Target, a blue (type 1) copper domain-containing protein from Notoacmeibacter (possibly one domain of it): MTRALKTLRRGRLQIWLAALVFLAAPGAQTAKADSISVDQITDLSAKGARTMFRFAPELVRIDAGGTIEIRNSVRGHTVHSIPELWPADAPPVAISYRPSAVVRFTESGLYGLTCKRHGVYGMVMLVLVGDAESPDDLNDRIEAAKLSDDARQKLKSIAAGGGLLD

Starting design, a 71-residue minibinder: GSGVVVDVSEGVVVDDETEYQERLDRVKARMPREEYELIVEFLKEVLGPDRVTPEDVDNLAAEVMEEAERQ

Computed backbone of the complex, before any changes:
């Protein structure tokens, strides 16, 4: 931040190169909103299981073709697709025992993810990809998911907080 | 991190169980028994005694030990 501003101020002499710096197009693409980091957290200050294990953030919106970098500082967390909250044509995801992984979502849609080990406590998240709107039947899909009550309740909370429920 | 890039359209199964087991083996070899037992008691208080799994204990123990090594 500060370096870029200092460079621009000092570059008043370089503004005359601006006709040449019509190359300014390159810098315009540095802040793409198609890559988001998600941490898999073990919160040592938690007072119960429902708050100890989490994805952060729990709701992510990305462009089609965008990526999520999922970071597992404990390496005991996993990333598994929730079948009832997954585009019908998309194959499943199972990432286990990795310190990190970058996941690309090419197709628009709603994607639900859980930790295999801690999903039972509500370690779940939602990813909305592209211009997809929330499915009309999202609440019904959550209720039908073969998950614990804690996981379903957490998904409803995430969806409601994101304005995804009717 | 390892920086593995996976594309959902192709299906994804990524399993690094060897690295995970090596991490747990380091905990078992290097963490004093007294400290390991403190982690067990901590998790029993937070999760309830019936909800603590060996994996929860081992993962937290590894995190504590690795954090101590970074400092």
């Amino acid at each position: 931040m500060t370096r870029a501003l200092k460079t621009l101020r000092r570059g008043r002499l370089q503004i005359w190169l601006a006709a040449l710096v019509f190359l300014a197009a390159p810098g315009a693409q540095t802040a793409k909103a198609d890559s988001i980091s998600v941490d898999q957290i073990t919160d040592l200050s938690a007072k119960g299981a429902r708050t100890m294990f989490r994805f952060a953030p729990e709701l992510v919106r990305i462009d089609a073709g965008g990526t999520i970098e999922i970071r597992n500082s404990v390496r005991g967390h996993t990333v598994h697709s929730i079948p009832e909250l997954w585009p019908a044509d998309a194959p499943p995801v199972a990432i286990s025992y990795r310190p990190s992984a970058v996941v690309r979502f090419t197709e628009s849609g709603l994607y639900g993810l859980t930790c295999k080990r801690h999903g039972v406590y509500g370690m779940v998240m939602l990813v909305l990809v592209g211009d997809a709107e929330s499915p009309d039947d999202l609440n019904d899909r959550i209720e039908a998911a073969k998950l614990s009550d804690d996981a379903r309740q957490k998904l409803k909370s995430i969806a409601a907080g994101g304005g995804l429920l009717d | 991190g390892s920086g593995v890039v996976v594309d959902v359209s192709e299906g994804v199964v990524v399993d690094d169980e060897t690295e995970y087991q090596e991490r747990l083996d380091r905990v078992k070899a290097r963490m004093p028994r007294e400290e390991y037992e403190l982690i067990v008691e901590f998790l029993k208080e937070v999760l309830g005694p019936d909800r603590v799994t060996p994996e929860d204990v081992d993962n937290l123990a590894a995190e504590v030990m690795e954090e101590a090594e970074r400092q």

The binder's extended N-terminal segment lay along target residues Pro92 to Phe105, pairing backbone to backbone with the strands there. Its three helices met the target's loops around Leu44 to Met52, Val74 to Gly76, and Arg117 and His118. All structures and binding effects described here were predicted by computation, and none is an experimental result. Each candidate carried mutations in the binder and was compared with the reference, the best design up to that point.

The first candidate was Glu10→Gln/Asn59→Asp. Glu10 had grazed target Pro91, and Asn59 target Val74, Gly76 and Arg117. The predicted effect was positive, and this became the reference. Asp59 packed against Val74 and formed a salt bridge with Arg117, while Gln10 stayed peripheral. A carboxylate beside an arginine is the likelier source of the gain, though neither mutation was tried alone.

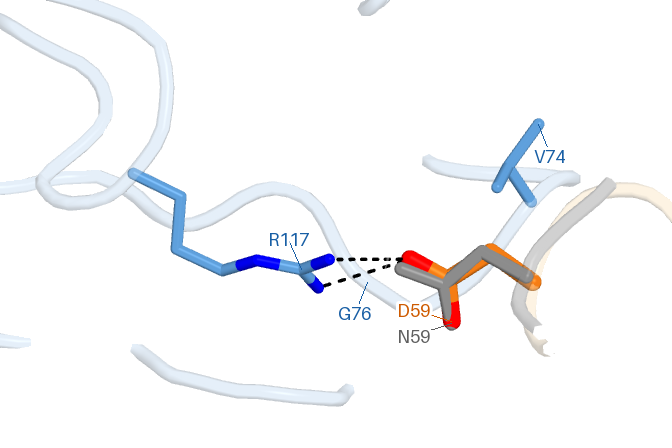
Asn59→Asp by target Val74, Gly76 and Arg117, with the old side chain gray, the new one orange and target residues blue. The close-ups each come from a single predicted structure, whose polar contacts are dashed; the discussion ignores those that don't recur across predictions.

Glu45→Asp/Arg70→Lys changed two helical residues with no lasting target contact. Predicted binding was essentially unchanged, and the reference stayed. The replacements made no steady contact either and preserved both charges, which probably explains the indifference.

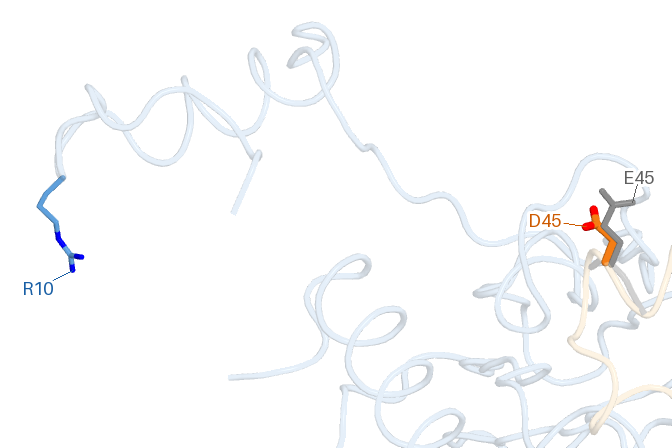
Glu45→Asp with target Arg10.

In Glu19→Leu/Glu63→Asn/Ala68→Val, Glu19 had been free of the target, while Glu63 and Ala68 had rested on target Leu20 and Trp16, respectively. This candidate was predicted to bind more weakly. Leu19 found no partner, Asn63 reached target Val74 as well as Leu20, and Val68 stayed on Trp16. These contacts do not explain the decline, though shedding two negative charges may have mattered against an arginine-rich site.

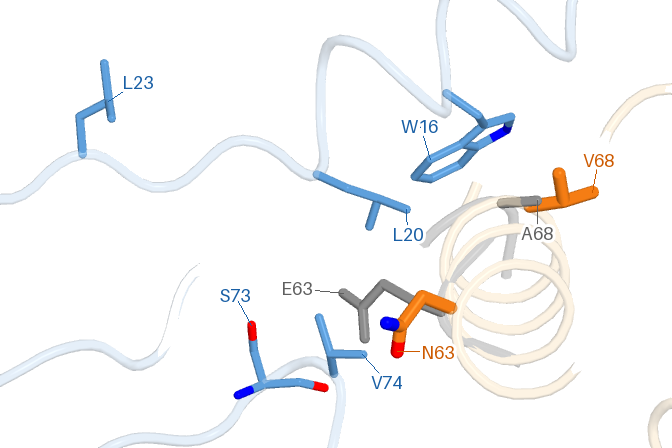
Glu63→Asn and Ala68→Val with target Trp16, Leu20, Leu23, Ser73 and Val74.

Val14→Glu/Arg23→Trp altered a strand and the first helix. Val14 had paired with the backbone of target Ala94 and Ser96 and packed on Ile95 and Arg98. Arg23 had bonded to the backbone of target Val74 while lying against the like-charged Arg75. The predicted effect was negative. Glu14 merely touched Ala94, its backbone pairing gone, and Trp23 kept only the packing on Arg75. Valine favors strand geometry more than glutamate does, so a loosened strand is a plausible cause.

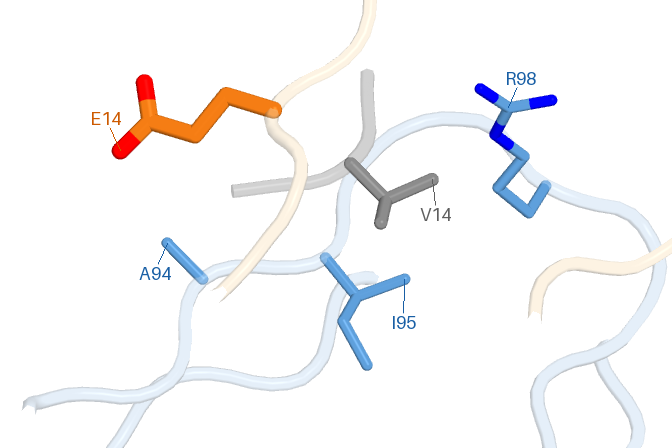
Val14→Glu with target Ala94, Ile95 and Arg98.

Next came Val8→Glu/Arg23→Ile/Leu43→Ile. Val8 had nestled among target Trp86, Val93 and Phe105, its backbone paired with Arg104. Arg23 had lain by target Val74 and Arg75, and Leu43 on Met52. The predicted effect was strongly negative, and the binder could not be placed with confidence. Forcing a charge into the hydrophobic pocket around position 8 is the chief suspect, although both isoleucines could have contributed.

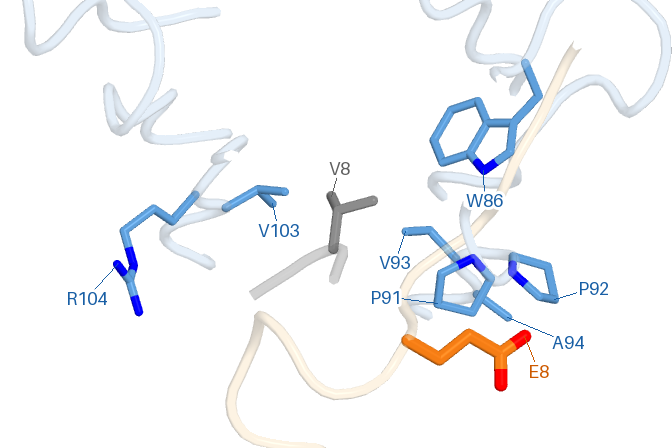
Val8→Glu with target Trp86, Pro91 to Ala94, Val103 and Arg104.

Gly1→His/Tyr20→Leu replaced a terminal residue that brushed target Glu69 and Ser100, and a tyrosine that packed on target Arg75, Gly76 and Tyr97 and hydrogen-bonded to Arg117. Much weaker binding was predicted. His1 made no steady contact, and Leu20 retained only Tyr97. Leucine has neither the reach nor the hydroxyl of tyrosine, and so probably could not bridge these target loops.

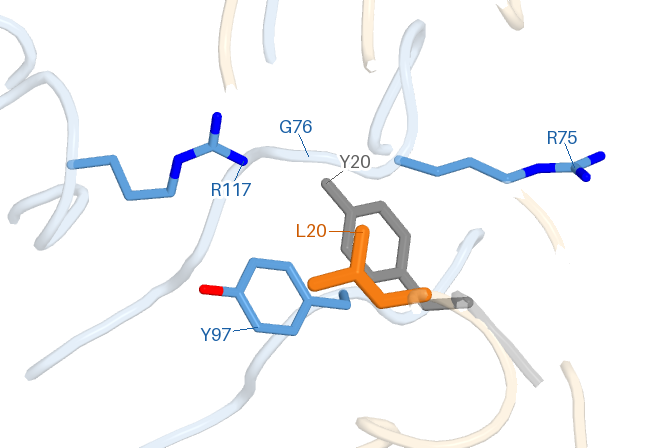
Tyr20→Leu with target Arg75, Gly76, Tyr97 and Arg117.

Arg51→Pro/Asp59→Ala removed an arginine lying on target Tyr121 and the aspartate that met target Val74 and Arg117. The candidate was predicted to bind more weakly. Position 51 now made a backbone hydrogen bond to Tyr121, Ala59 hardly reached Arg117, and the second helix lost packing on target Leu44, Gly48 and Met52. The missing salt bridge fits the earlier gain with Asp59, but proline may also have distorted its loop.

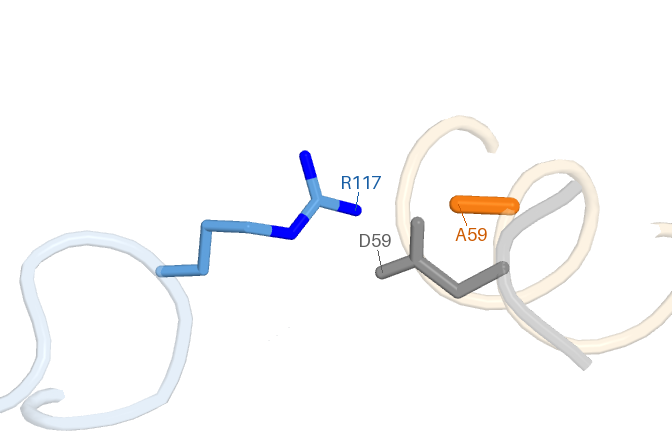
Asp59→Ala with target Arg117.

In Val12→Leu/Asp16→Tyr/Leu60→Arg, Val12 had lightly touched target Pro92 to Ala94. Asp16 had paired with target Ser96, packed on Tyr97 and Arg98 and formed a salt bridge with the latter, and Leu60 had packed on target Leu17 and Leu44. The predicted effect was large and negative. Leu12 behaved much like valine, Tyr16 exchanged the salt bridge for a hydrogen bond, and Arg60 lay against target Ile15 and Leu44. Both the lost ion pair and a charge among hydrophobic side chains could have been costly.

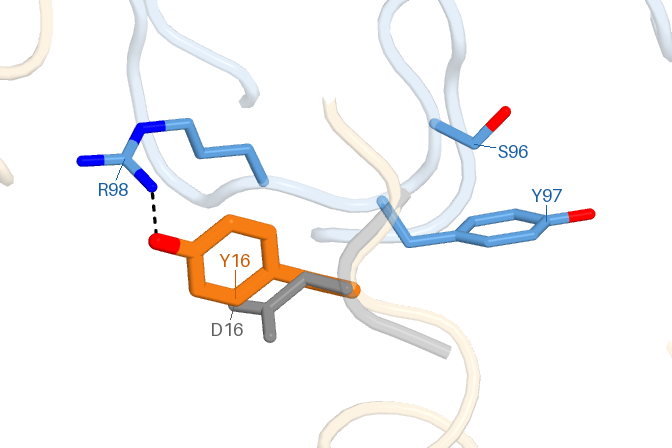
Asp16→Tyr with target Ser96, Tyr97 and Arg98.

Glu55→His/Glu63→Gly took two acids from the third helix, where Glu55 had made a backbone hydrogen bond to target Arg117 and Glu63 had touched target Leu20. Predicted binding weakened. His55 packed on Arg117 without that bond, and Gly63 had no steady partner. Glycine tends to destabilize helices, and less negative charge near Arg117 may have added to the cost.

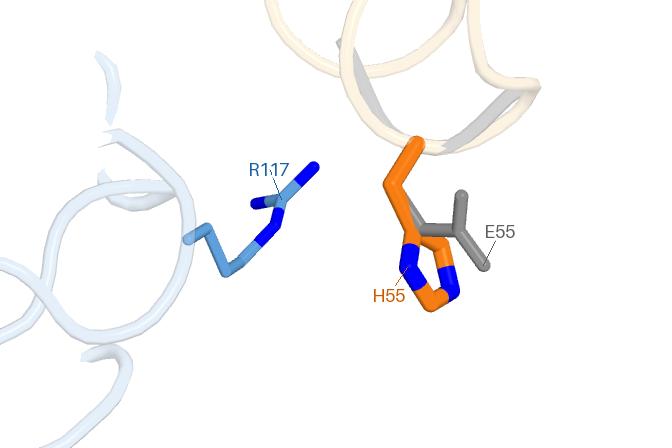
Glu55→His with target Arg117.

Val13→Tyr/Asp56→Glu enlarged a residue resting on target Ala94 and another that held a salt bridge to target Arg117 and a hydrogen bond to His118. The predicted effect was neutral, leaving the reference in place. Tyr13 still lay on Ala94, and Glu56 preserved both polar interactions while also packing on His118. Position 56 apparently had room for either acid.

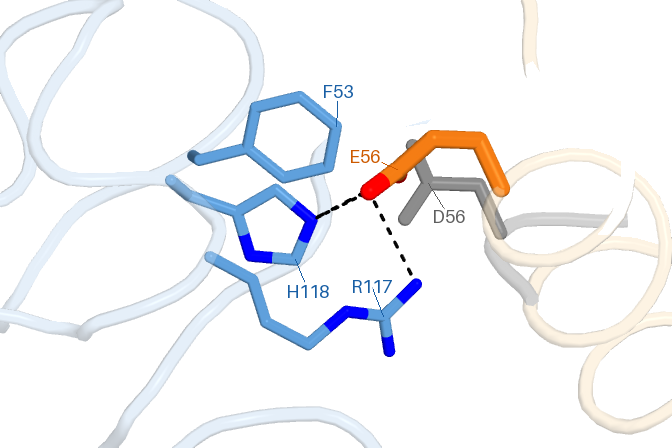
Asp56→Glu with target Phe53, Arg117 and His118.

Tyr20→Phe/Glu35→Ala/Val46→Ile returned to the tyrosine that lay among target Arg75, Gly76 and Tyr97 and bonded to Arg117. Glu35 had skimmed target Leu13, and Val46 had packed on target Gly48 and Met52. The binder was predicted to bind far more weakly, with no reliable placement on the target. Phenylalanine, like the leucine tried earlier, lacks the hydroxyl, which suggests that this group mattered. Crowding by Ile46 or the loss of Glu35 could not be excluded.

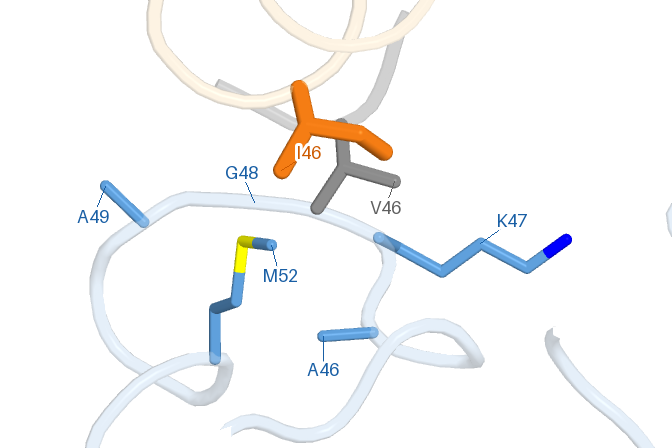
Val46→Ile with target Ala46 to Ala49 and Met52.

In Ser9→Ala/Gly11→Arg/Glu55→Lys, Ser9 had been just within reach of target Pro91 and Thr106, Gly11 had grazed target Pro91 and Pro92, and Glu55 had made its backbone bond to target Arg117. The predicted effect was negative. Ala9 packed on Thr106, Arg11 gained nothing, and Lys55 lay against Arg117 without the bond. Repulsion from that arginine may have hurt, as may the loss of a flexible loop glycine.

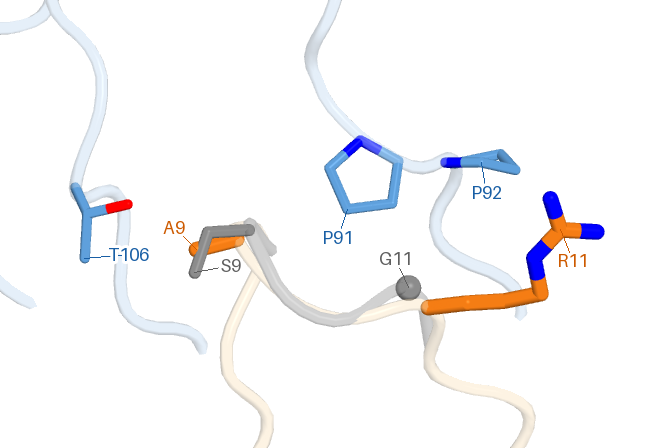
Ser9→Ala and Gly11→Arg with target Pro91, Pro92 and Thr106.

Val4→Tyr/Ser9→Met/Arg51→Met involved a valine that touched target Arg98 and paired with Val102, the serine near target Pro91 and Thr106, and the arginine on target Tyr121. Predicted binding stayed about level, so the reference was retained. Tyr4 and Met51 reproduced the old contacts, and Met9 spread over target Ala90, Pro91 and Glu107. The added packing brought no net benefit, and position 51 seemed not to need its charge.

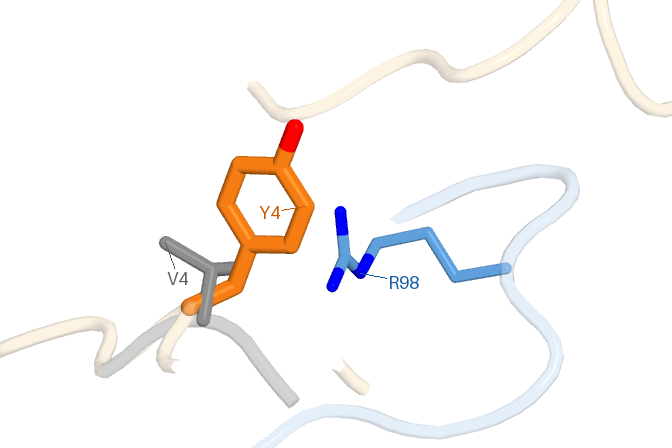
Val4→Tyr with target Arg98.

Val6→Asp/Glu17→Asp/Leu60→Val followed. Val6 had packed on target Ile95 and paired with the backbone of Val102 and Arg104, Glu17 had lain on target Tyr97, and Leu60 on target Leu17 and Leu44. This candidate was predicted to bind much more tightly and became the reference. Asp6 kept only the pairing with Arg104, Asp17 stayed on Tyr97, and Val60 on Leu44. Elsewhere, backbone bonds to target Val102 and Ser96 disappeared, while binder Glu19 reached target Pro99, Tyr20 reached Val74, and Glu63 formed a salt bridge with Arg75. The mutated residues' own contacts do not explain the gain. Better seating of the helices or the extra negative charge may, but no single mutation could be credited.

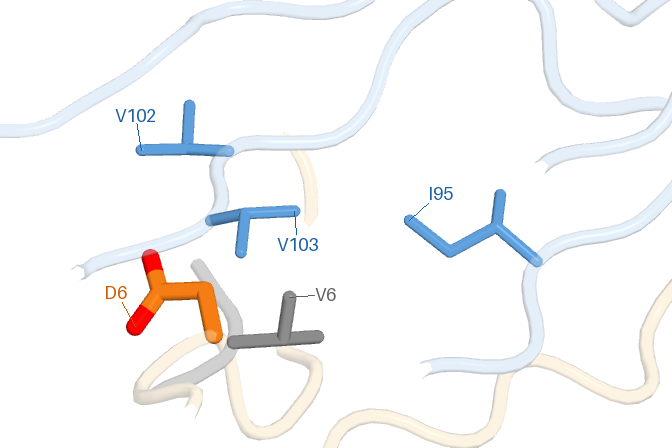
Val6→Asp with target Ile95, Val102 and Val103.

Gln10→Asp/Asp16→Asn/Glu67→Arg was built on this new reference. Gln10 had brushed target Pro91, Asp16 had held its salt bridge with target Arg98, and Glu67 had no steady partner. The predicted effect was sharply negative. Asp10 remained marginal, Asn16 paired with target Ser96 and packed on Tyr97 but lost the salt bridge, and Arg67 grazed target Thr42 and Leu44. The bridge from binder Glu63 to target Arg75 also vanished. As with Tyr16, a neutral residue seemed a poor partner for Arg98, though Arg67 may have shared responsibility.

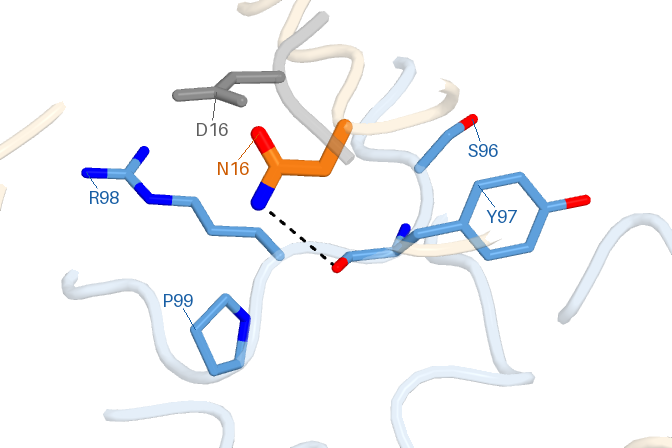
Asp16→Asn with target Ser96, Tyr97, Arg98 and Pro99.

Asp7→Arg/Glu67→Arg reversed two charges, one packed against target Arg104 and the other clear of the target. The prediction was for far weaker binding. Arg7 lost contact, while Arg67 bonded to the backbone of target Thr42 and packed on Leu44. The binder shifted, and its Val8 left target Trp86 and Val93. Repulsion between Arg7 and Arg104 could have helped dislodge this segment.

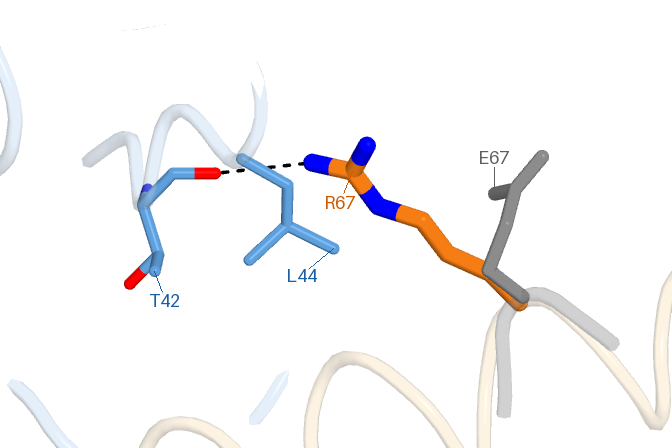
Glu67→Arg with target Thr42 and Leu44.

Ser9→Arg/Met65→Arg/Glu67→Arg introduced three arginines where only Ser9 had touched the target, faintly, at Pro91 and Thr106. The predicted effect was strongly negative. Arg9 packed on Pro91, Arg67 on target Leu44, and Arg65 on nothing. The binder moved, its Asp6 and Asp7 losing target Arg104 and its Val8 losing Trp86. So much added positive charge was probably ill suited to this basic surface.

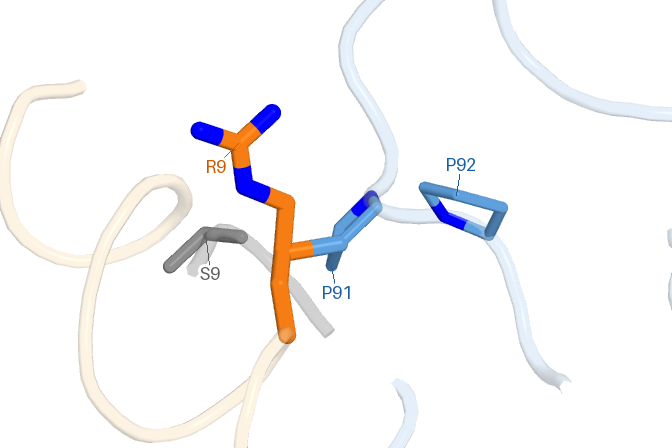
Ser9→Arg with target Pro91 and Pro92.

In Ser9→Arg/Phe42→Met/Glu55→Lys, the old residues had been near target Pro91 and Thr106, packed on target Leu44, and backbone-bonded to target Arg117, respectively. This candidate was predicted to bind much more weakly. Arg9 grazed target Arg104, Met42 lay on target Met52, and Lys55 kept the backbone bond and packed on Arg117. The binder again slid, losing the same contacts with Arg104 and Trp86. Placing positive charges beside target arginines is a likely cause, along with the loss of phenylalanine on Leu44.

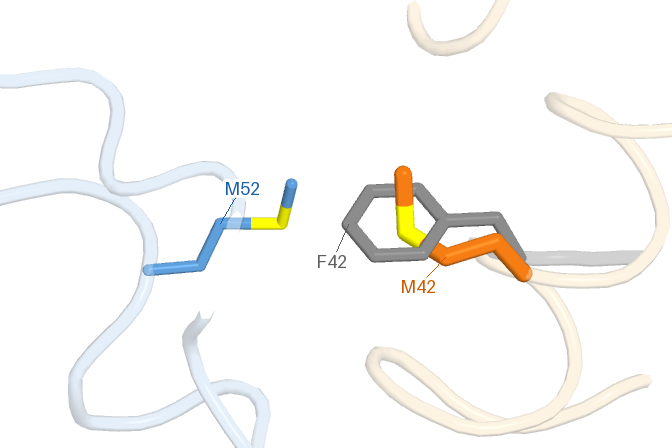
Phe42→Met with target Met52.

Gln21→Arg/Glu67→Arg changed two residues that had no steady target contact. A large negative effect was predicted. Arg21 remained free, and Arg67 again met target Thr42 and Leu44. The binder shifted, and its Tyr20 and Asp56 lost their bonds to target Arg117. Every candidate containing Arg67 had fared much worse, suggesting that its charge or its new contacts drew the binder out of place, although it was never tried alone.

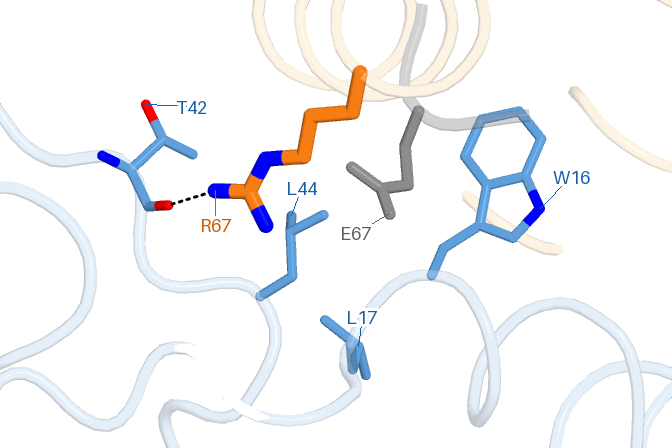
Glu67→Arg with target Trp16, Leu17, Thr42 and Leu44.

The best design overall combined Glu10→Gln/Asn59→Asp with Val6→Asp/Glu17→Asp/Leu60→Val. It was predicted to bind far more tightly than the starting design, with a confidently modelled interface.

Final design: GSGVVDDVSQGVVVDDDTEYQERLDRVKARMPREEYELIVEFLKEVLGPDRVTPEDVDDVAAEVMEEAERQ

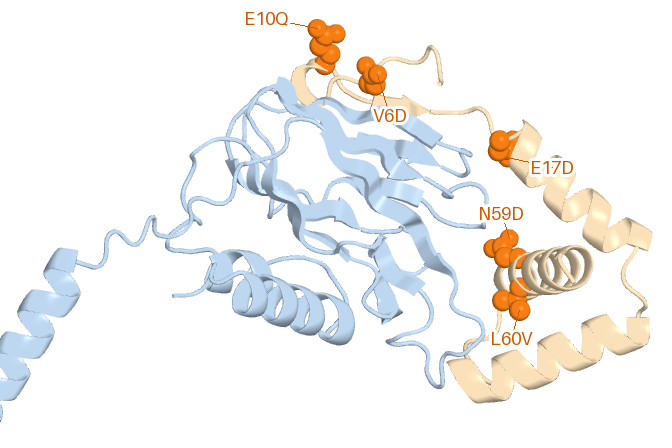
The final complex, with the target pale blue, the binder pale orange and side chains that differ from the start as orange spheres.

For this target, the predictions favored an acidic binder with a few well-placed hydrophobic anchors. Along the target's strands, that meant binder Val8 in the pocket of target Trp86, Val93, Phe105 and Tyr111, with Val12 and Val14 pairing to the backbone at Pro92 and Ala94. Binder position 20 favored tyrosine, its ring against target Val74, Gly76 and Tyr97 and its hydroxyl available to Arg117. Hydrophobic residues at binder positions 42, 43, 46, 47 and 60 covered the target's Leu44 to Phe53 region.

The target's arginines were best met by carboxylates: binder Asp16 for Arg98, Asp or Glu at 56 and Asp59 for Arg117, Glu63 for Arg75, and Asp7 beside Arg104. Binder positions 4, 13, 45, 51 and 70 tolerated some substitution. Because mutations always came in groups, these assignments remain inferences. The predictions disfavored charges at binder positions 8, 14 and 60, replacing Tyr20, removing acids that faced target arginines, and adding arginine or lysine at positions 7, 9, 55 or 67, even where the new side chain gained contacts.